Design review of a nanobody against a Winogradskyella PH domain-containing protein

The target is a PH domain-containing protein from Winogradskyella, possibly a single domain of it.

Target sequence: MYYVLTETQSFEIASEDLPEKMEWLEALEASRKVGDRWRMPNLPELELMYVLHQKAIGNFKNDTYLSSEGVNKYTNKSKSFISGTIYGSHSTKRPVPKEWVRLVRNI

Starting nanobody, numbered sequentially along the chain: QVQLQESGGGLVQPGGSLRLSCAASGSISNFGIMGWYRQPPGKQREWVATIFKSGSTRYADSVKGRFAISRDNAKNTVYLQMNDLKPEDTAVYYCNAFQRGRFSWGQGTQVTVSS

Folding the sequences together gives this model.
């Protein structure tokens, strides 16, 4: 596992992604069921995780990762770990993308 | 540091049933995610089923309605009940568990579905 400690953020990163890509609403529901305070990362946390990935730290894939942040119940935010771009995607209109999840938790 | 051991595999005819077990060396009450995966001959490992600490379950489309995952915290064991088995279910079946930010994997048990 990996620990992030900055002046403004403190969180633990799971050593591996969930074993399968998920749609955003599926990922939110699954993350709530893990327990032990594990959750999906918000965008600021994903930004720091992307910095780790650029340094080859964290065992991230060159693919897209889901955040917990939604614009509304139909639109979520995710981040490309290839380019660093933040995308908005529909969470309920097909085709709904399946993307990776890396769990985090507060210290 | 969890050790997982699968058992219950074997040779079975199409339409038959098997129950796989995955015994953990420690308490499973803190495992957030436990799951079953399979590796068919000459193919990549694929997801089969997941059970969460909450008791909720998820299944791959190819096994939904035929397989059932369950857990017994007192026995530190996860089960996969496999019904209506088909030749395409032939694979080495692995269990895994998520604890403290990492997945641990078992060694696997062979399931062969053949006439």
């Amino acid at each position: 596992m990996y620990y992030v400690l900055t002046e403004t953020q403190s969180f633990e990163i799971a050593s591996e992604d969930l074993p399968e890509k998920m749609e955003w609403l599926e990922a939110l529901e699954a993350s709530r069921k893990v327990g032990d305070r594990w959750r999906m990362p918000n965008l600021p946390e994903l930004e720091l995780m992307y910095v780790l990935h650029q340094k080859a730290i964290g065992n991230f894939k060159n693919d897209t990762y889901l955040s917990s942040e939604g614009v509304n119940k139909y639109t979520n935010k995710s981040k490309s770990f290839i380019s660093g771009t933040i995308y908005g995607s529909h969470s309920t209109k097909r085709p709904v993308p399946k993307e990776w999840v890396r769990l985090v938790r507060n210290i | 540091q969890v050790q997982l051991q699968e058992s219950g595999g074997g040779l079975v005819q199409p339409g038959g049933s098997l129950r796989l077990s995955c015994a953990a060396s420690g308490s499973i009450s803190n495992f957030g995610i436990m799951g079953w995966y399979r590796q068919p001959p000459g193919k990549q490992r694929e997801w089969v089923a997941t059970i969460f600490k909450s008791g909720s379950t998820r299944y791959a489309d190819s096994v939904k309605g035929r397989f059932a995952i369950s857990r017994d915290n007192a026995k530190n064991t996860v089960y996969l009940q496999m019904n209506d088995l088909k030749p395409e279910d032939t694979a080495v079946y692995y269990c895994n568990a998520f604890q403290r930010g990492r997945f641990s994997w078992g060694q696997g048990t062979q399931v062969t579905v053949s006439s």

All structures and effects described here come from computation, and none from experiment.

The first variant is F52P in the binder's CDR2, where F52 rests against A30, K33 and V34 on a target helix. The predicted effect on affinity is strongly detrimental. No reliable bound arrangement emerges. Proline probably cannot cover the helix as the aromatic ring does, and it may also distort the binder's backbone. The starting design stays.

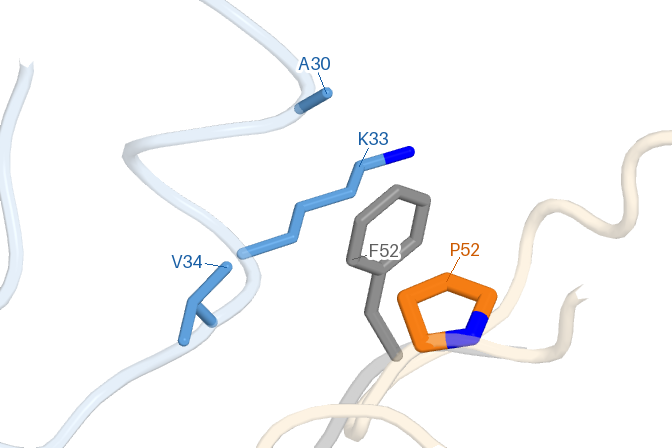
F52P beside target A30, K33 and V34, with the old side chain in gray, the new one in orange and target residues in blue. These views use one predicted model apiece and draw its polar contacts as dashes; the text follows the consensus of the predictions, so the two can differ.

The next variant combines I33L in CDR1 with R58K in CDR2. Binder I33 sits against target V34, while binder R58 forms salt bridges with target E20 and E26 and leans on M22. Per the model, the pair enhances recognition of the target, and it becomes the best design so far. L33 only grazes target L18, P19 and V34, and K58 keeps the salt bridges without the M22 contact. Elsewhere, the binder's F103 backbone gains a hydrogen bond to target S15 and its W105 gains one to target E16, while its G101 loses a bond to S15 but keeps their backbone-to-backbone link. The binder may settle better against this target loop, though neither swap can be credited alone.

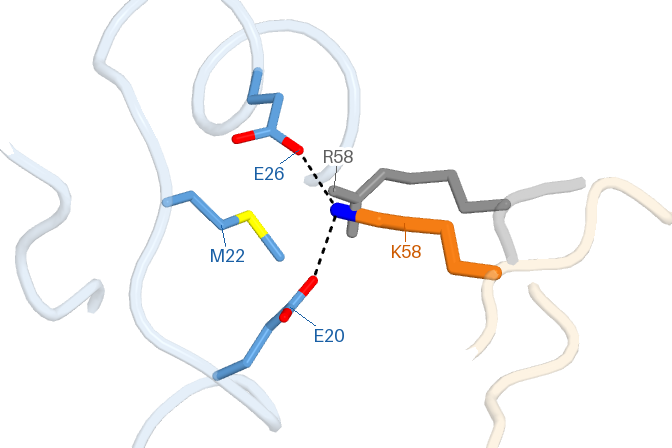
R58K with target E20, M22 and E26.

G32A adds a methyl group in CDR1, where the binder's glycine lies at the edge of target K33 and V34. The predicted binding outlook is strongly negative against the best design so far, and the swap is dropped. The complex has no dependable placement. Lost contacts hardly explain this, since G32 makes so little contact; the loop may need glycine's backbone freedom or its small size.

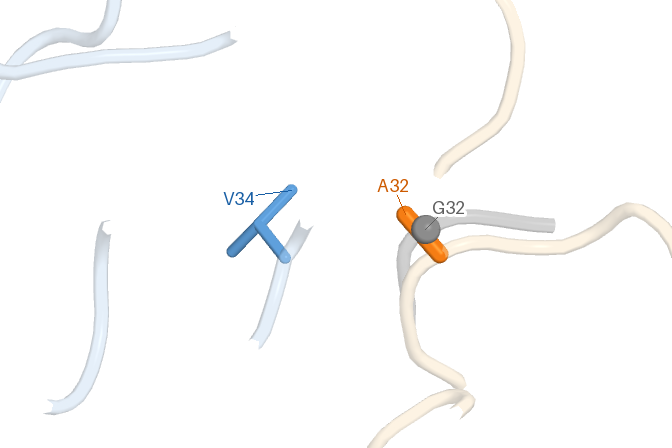
G32A near target V34.

F52W enlarges the binder's ring that lies on target A30, K33 and V34. Carrying it, the binder is predicted to be impaired in binding relative to the best design so far, so F52 stays. W52 keeps those contacts and adds a hydrogen bond to the backbone of A30. Binder F98 also picks up target L103, and binder G101 regains its bond to target S15. However, binder W47 leaves target P19, and binder W105 loses its bond to target E16. The larger ring may shift the binder enough to cost more than it gains.

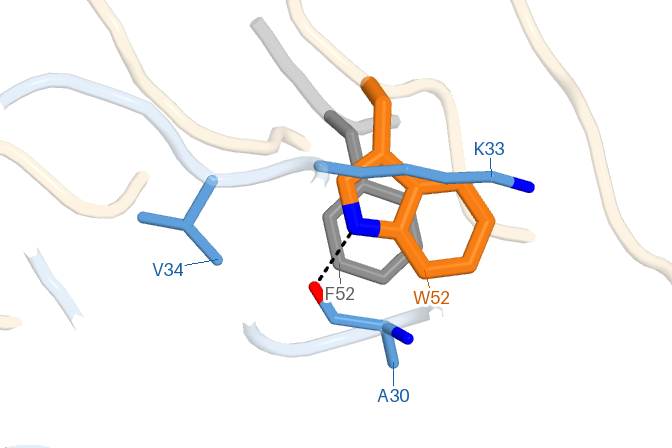
F52W with target A30, K33 and V34.

G101Y puts an aromatic side chain in CDR3, where the binder's G101 hydrogen bonds backbone to backbone with target S15. Introduced into the binder, it gives a predicted affinity that is severely compromised, and it is not kept. The model cannot place this variant with confidence. Backbone pairing brings the chains close, so tyrosine may lack room, or the loop may need a shape that favors glycine.

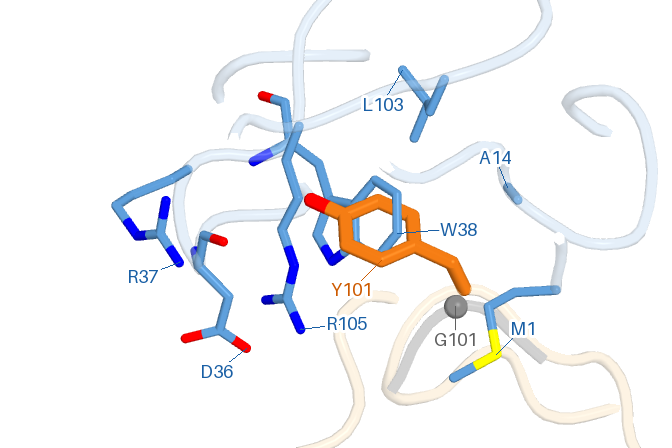
G101Y laid onto the earlier design's pose, with target M1, A14, D36, R37, W38, L103 and R105.

R102V changes the neighboring CDR3 residue, an arginine that only brushes target S15. The predicted effect on affinity is beneficial, and V102 joins L33 and K58 in the best design so far. The valine makes only faint contact with target M1 and S15, so contacts do not explain the gain. A short, branched side chain may steady the extended backbone between binder G101 and F103, both of which bond to S15.

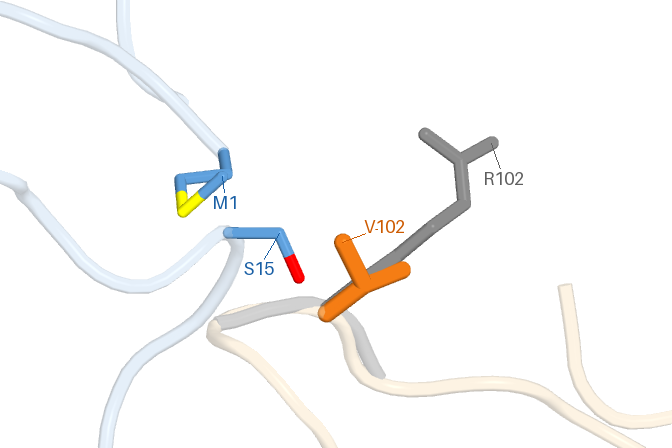
R102V near target M1 and S15.

G101L places an aliphatic side chain on the binder glycine that pairs with the backbone of target S15. Per the model, it greatly impairs recognition of the target, and G101 is retained. There is no trustworthy complex to inspect. Leucine fares like tyrosine, which suggests that the difficulty is not specific to an aromatic ring.

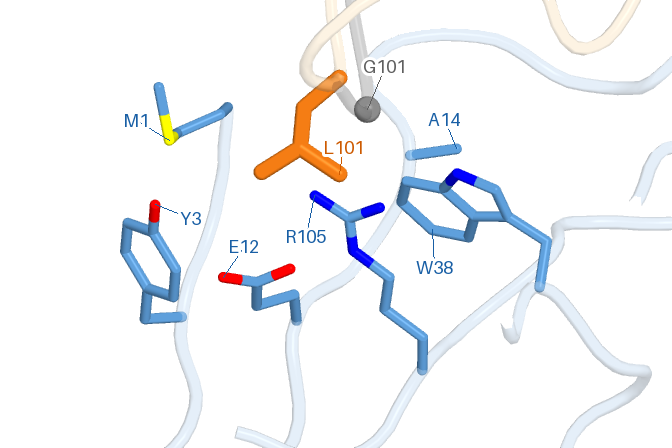
G101L with target M1, Y3, E12, A14, W38 and R105.

S56T adds a methyl group to the binder's CDR2 serine that lies against target K33. The predicted binding outlook is negative compared with the best design so far, which keeps S56. T56 still contacts K33, but the nearby binder S54 no longer packs against it. The branched side chain may nudge the lysine or the CDR2 turn out of a snug fit.

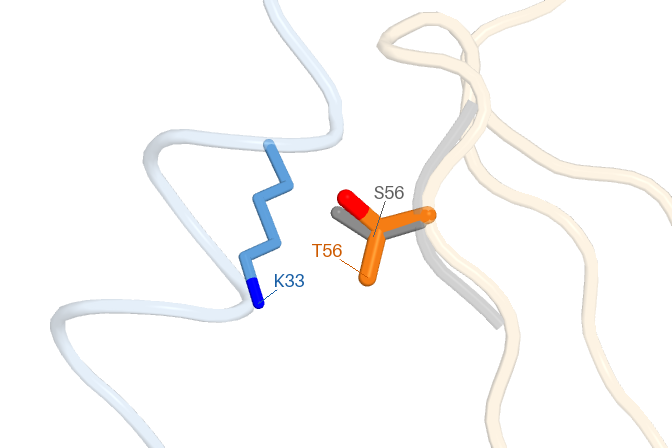
S56T beside target K33.

F52L and S56R come together in CDR2, where binder F52 covers target A30, K33 and V34 and binder S56 also meets K33. Carrying both, the binder is predicted to be heavily impaired in binding relative to the best design so far, and neither is kept. No convincing bound structure results. Leucine gives up the flat ring, and arginine brings a positive charge near the target's lysine. Either could be responsible.

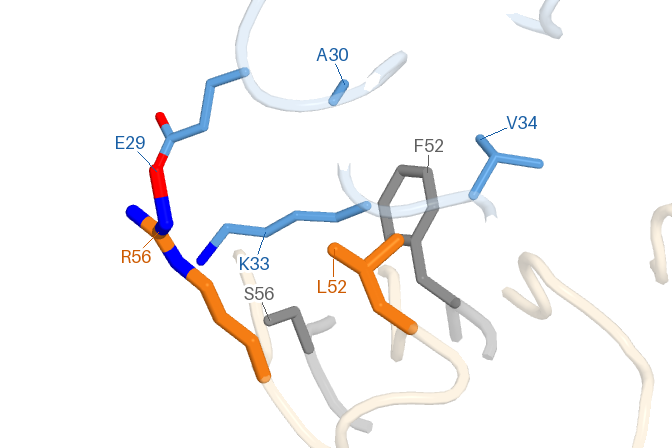
F52L and S56R with target E29, A30, K33 and V34.

The following variant pairs F52V with F103P. Binder F52 lies on the target helix at A30, K33 and V34, and binder F103, in CDR3, rests on target E16 while its backbone bonds to S15. Introduced into the binder, these swaps give a predicted affinity that is badly compromised, and both are discarded. The binder's position becomes uncertain. Valine has less reach than phenylalanine, and proline has no backbone NH to donate, so both patches may suffer; their shares cannot be separated.

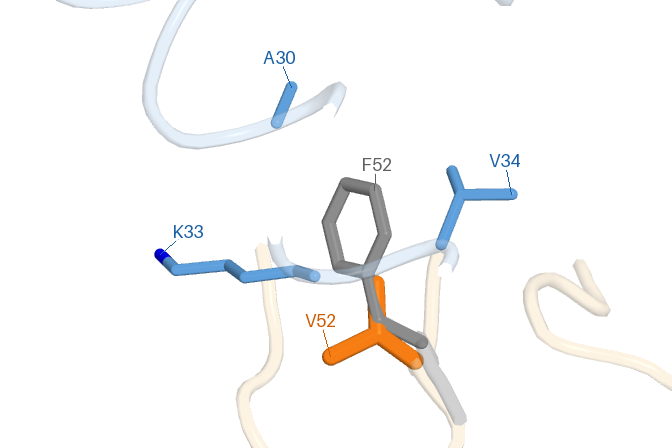
F52V laid onto the earlier design's pose, with target A30, K33 and V34.

G101T offers a small polar side chain where the binder's backbone meets that of target S15. The predicted effect on affinity is strongly detrimental, leaving the best design so far unchanged. The variant finds no reliable docking position. Threonine is much smaller than tyrosine and can hydrogen bond, so neither great bulk nor hydrophobicity alone seems to explain this position's sensitivity.

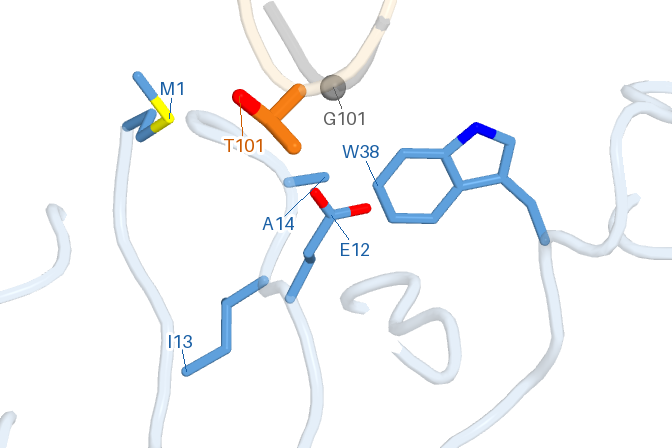
G101T with target M1, E12, I13, A14 and W38.

G101I substitutes isoleucine for the same binder glycine, the backbone partner of target S15. Per the model, it severely impairs recognition of the target and is set aside. The bound arrangement is again unresolved. Like threonine, isoleucine branches next to the backbone, which would be awkward in either a cramped site or a turn suited to glycine.

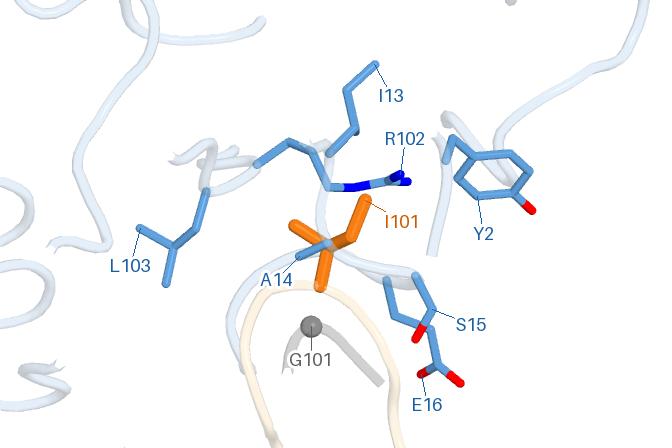
G101I laid onto the earlier design's pose, with target Y2, I13, A14, S15, E16, R102 and L103.

G101F tries phenylalanine at the binder's backbone link to target S15. The predicted binding outlook is strongly negative, and the best design so far keeps its glycine. No credible complex forms in the model. Aromatic, aliphatic and polar replacements share this result, so the likely requirement is the absence of a side chain, whether for space or for backbone shape.

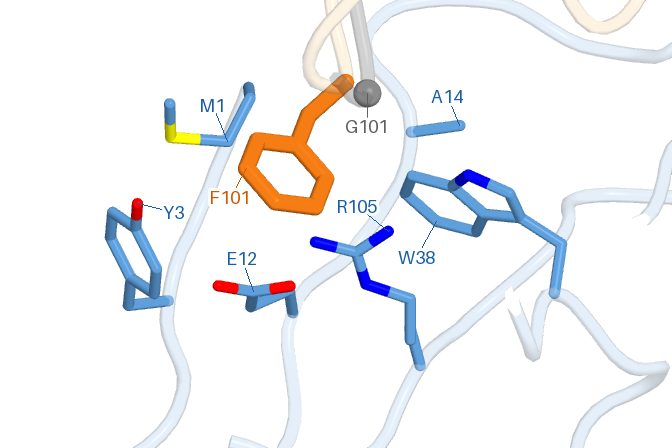
G101F with target M1, Y3, E12, A14, W38 and R105.

N30S in CDR1 comes with Q99H in CDR3. Binder N30 only skims target D36, and binder Q99 has no consistent contact with the target. Carrying both, the binder is predicted to be improved in binding, and this variant becomes the best design so far. S30 remains marginal to D36 and H99 makes no lasting contact either, but the binder's framework Y37 recovers the packing on target P19 that it had in the starting design. The benefit is probably indirect, perhaps through loop shape, and cannot be assigned to one swap.

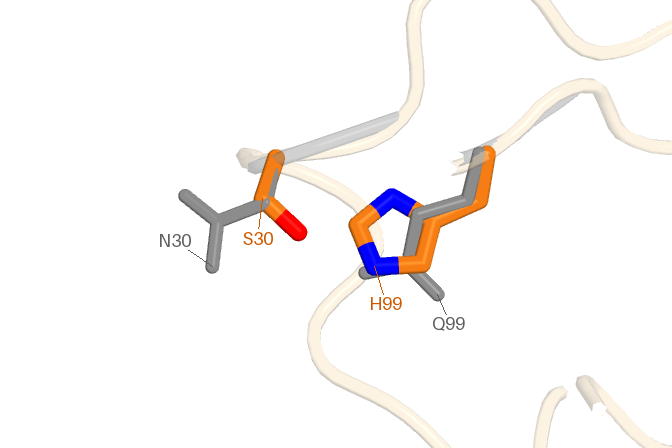
N30S and Q99H, with no target residue close enough to be drawn.

F52L is next combined with F98N. Binder F52 covers target A30, K33 and V34, while binder F98, in CDR3, nestles against target A14, V34 and W38. Introduced into the binder, the pair gives a predicted affinity that is severely compromised, and both phenylalanines stay. The model reaches no firm placement. Asparagine is a poor chemical match for the nonpolar patch around F98, but F52L also appears in an earlier pair that fares badly, so the loss cannot be pinned on F98N.

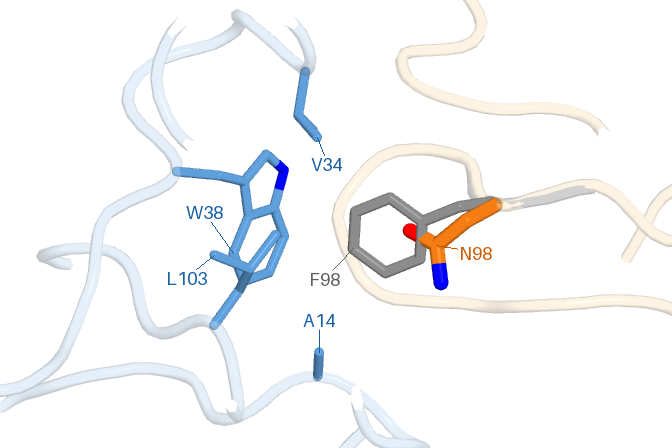
F98N laid onto the earlier design's pose, with target A14, V34, W38 and L103.

K58Y replaces the binder's CDR2 lysine that forms salt bridges with target E20 and E26. The predicted effect on affinity is strongly detrimental, and K58 remains. Y58 loses the salt bridges and hydrogen bonds to target K33 instead. That neutral bond is probably a poor exchange for a positive charge beside the glutamates, which both arginine and lysine supply.

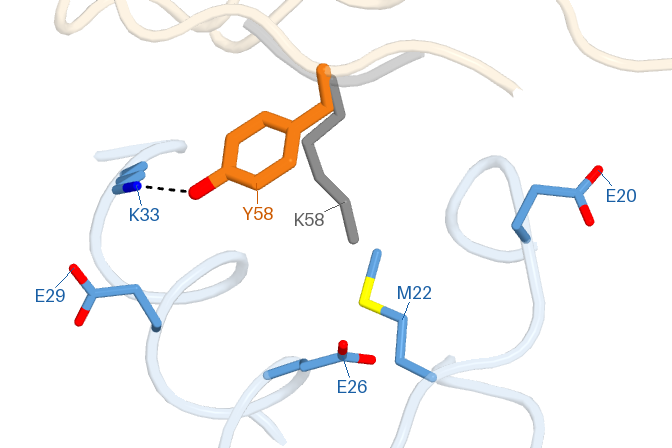
K58Y with target E20, M22, E26, E29 and K33.

The best design overall carries N30S, I33L, R58K, Q99H and R102V. It is predicted to bind far better than the starting nanobody, with a confidently modelled interface.

Final sequence: QVQLQESGGGLVQPGGSLRLSCAASGSISSFGLMGWYRQPPGKQREWVATIFKSGSTKYADSVKGRFAISRDNAKNTVYLQMNDLKPEDTAVYYCNAFHRGVFSWGQGTQVTVSS

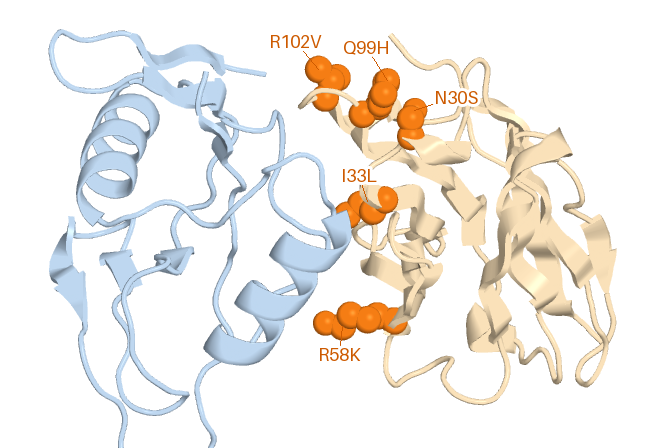
The final complex, with the target in pale blue, the binder in pale orange and side chains that differ from the start as orange spheres.

Against this target, the predictions favor phenylalanine at binder position 52, over the helix bearing A30, K33 and V34; tryptophan and proline both do worse, and smaller aliphatic residues do badly in the pairs tried. They favor a positive side chain at binder position 58, facing target E20 and E26, and serine over threonine at position 56, beside target K33. Binder G101 should stay glycine for its backbone pairing with target S15, and binder G32 does not accept even alanine.

Binder F98, on target A14, V34 and W38, and binder F103, on target S15 and E16, look worth preserving, although neither is changed alone. The modelled interface also draws on untested binder residues: Y37 and W47 on target P19, K53 in a salt bridge with target D36, S54 on target K33, and W105 on target E16. The predictions argue against resizing the ring at 52, neutralizing 58 or filling in either glycine. They favor keeping that core, including its charge, and making modest swaps around it, such as valine at binder position 102.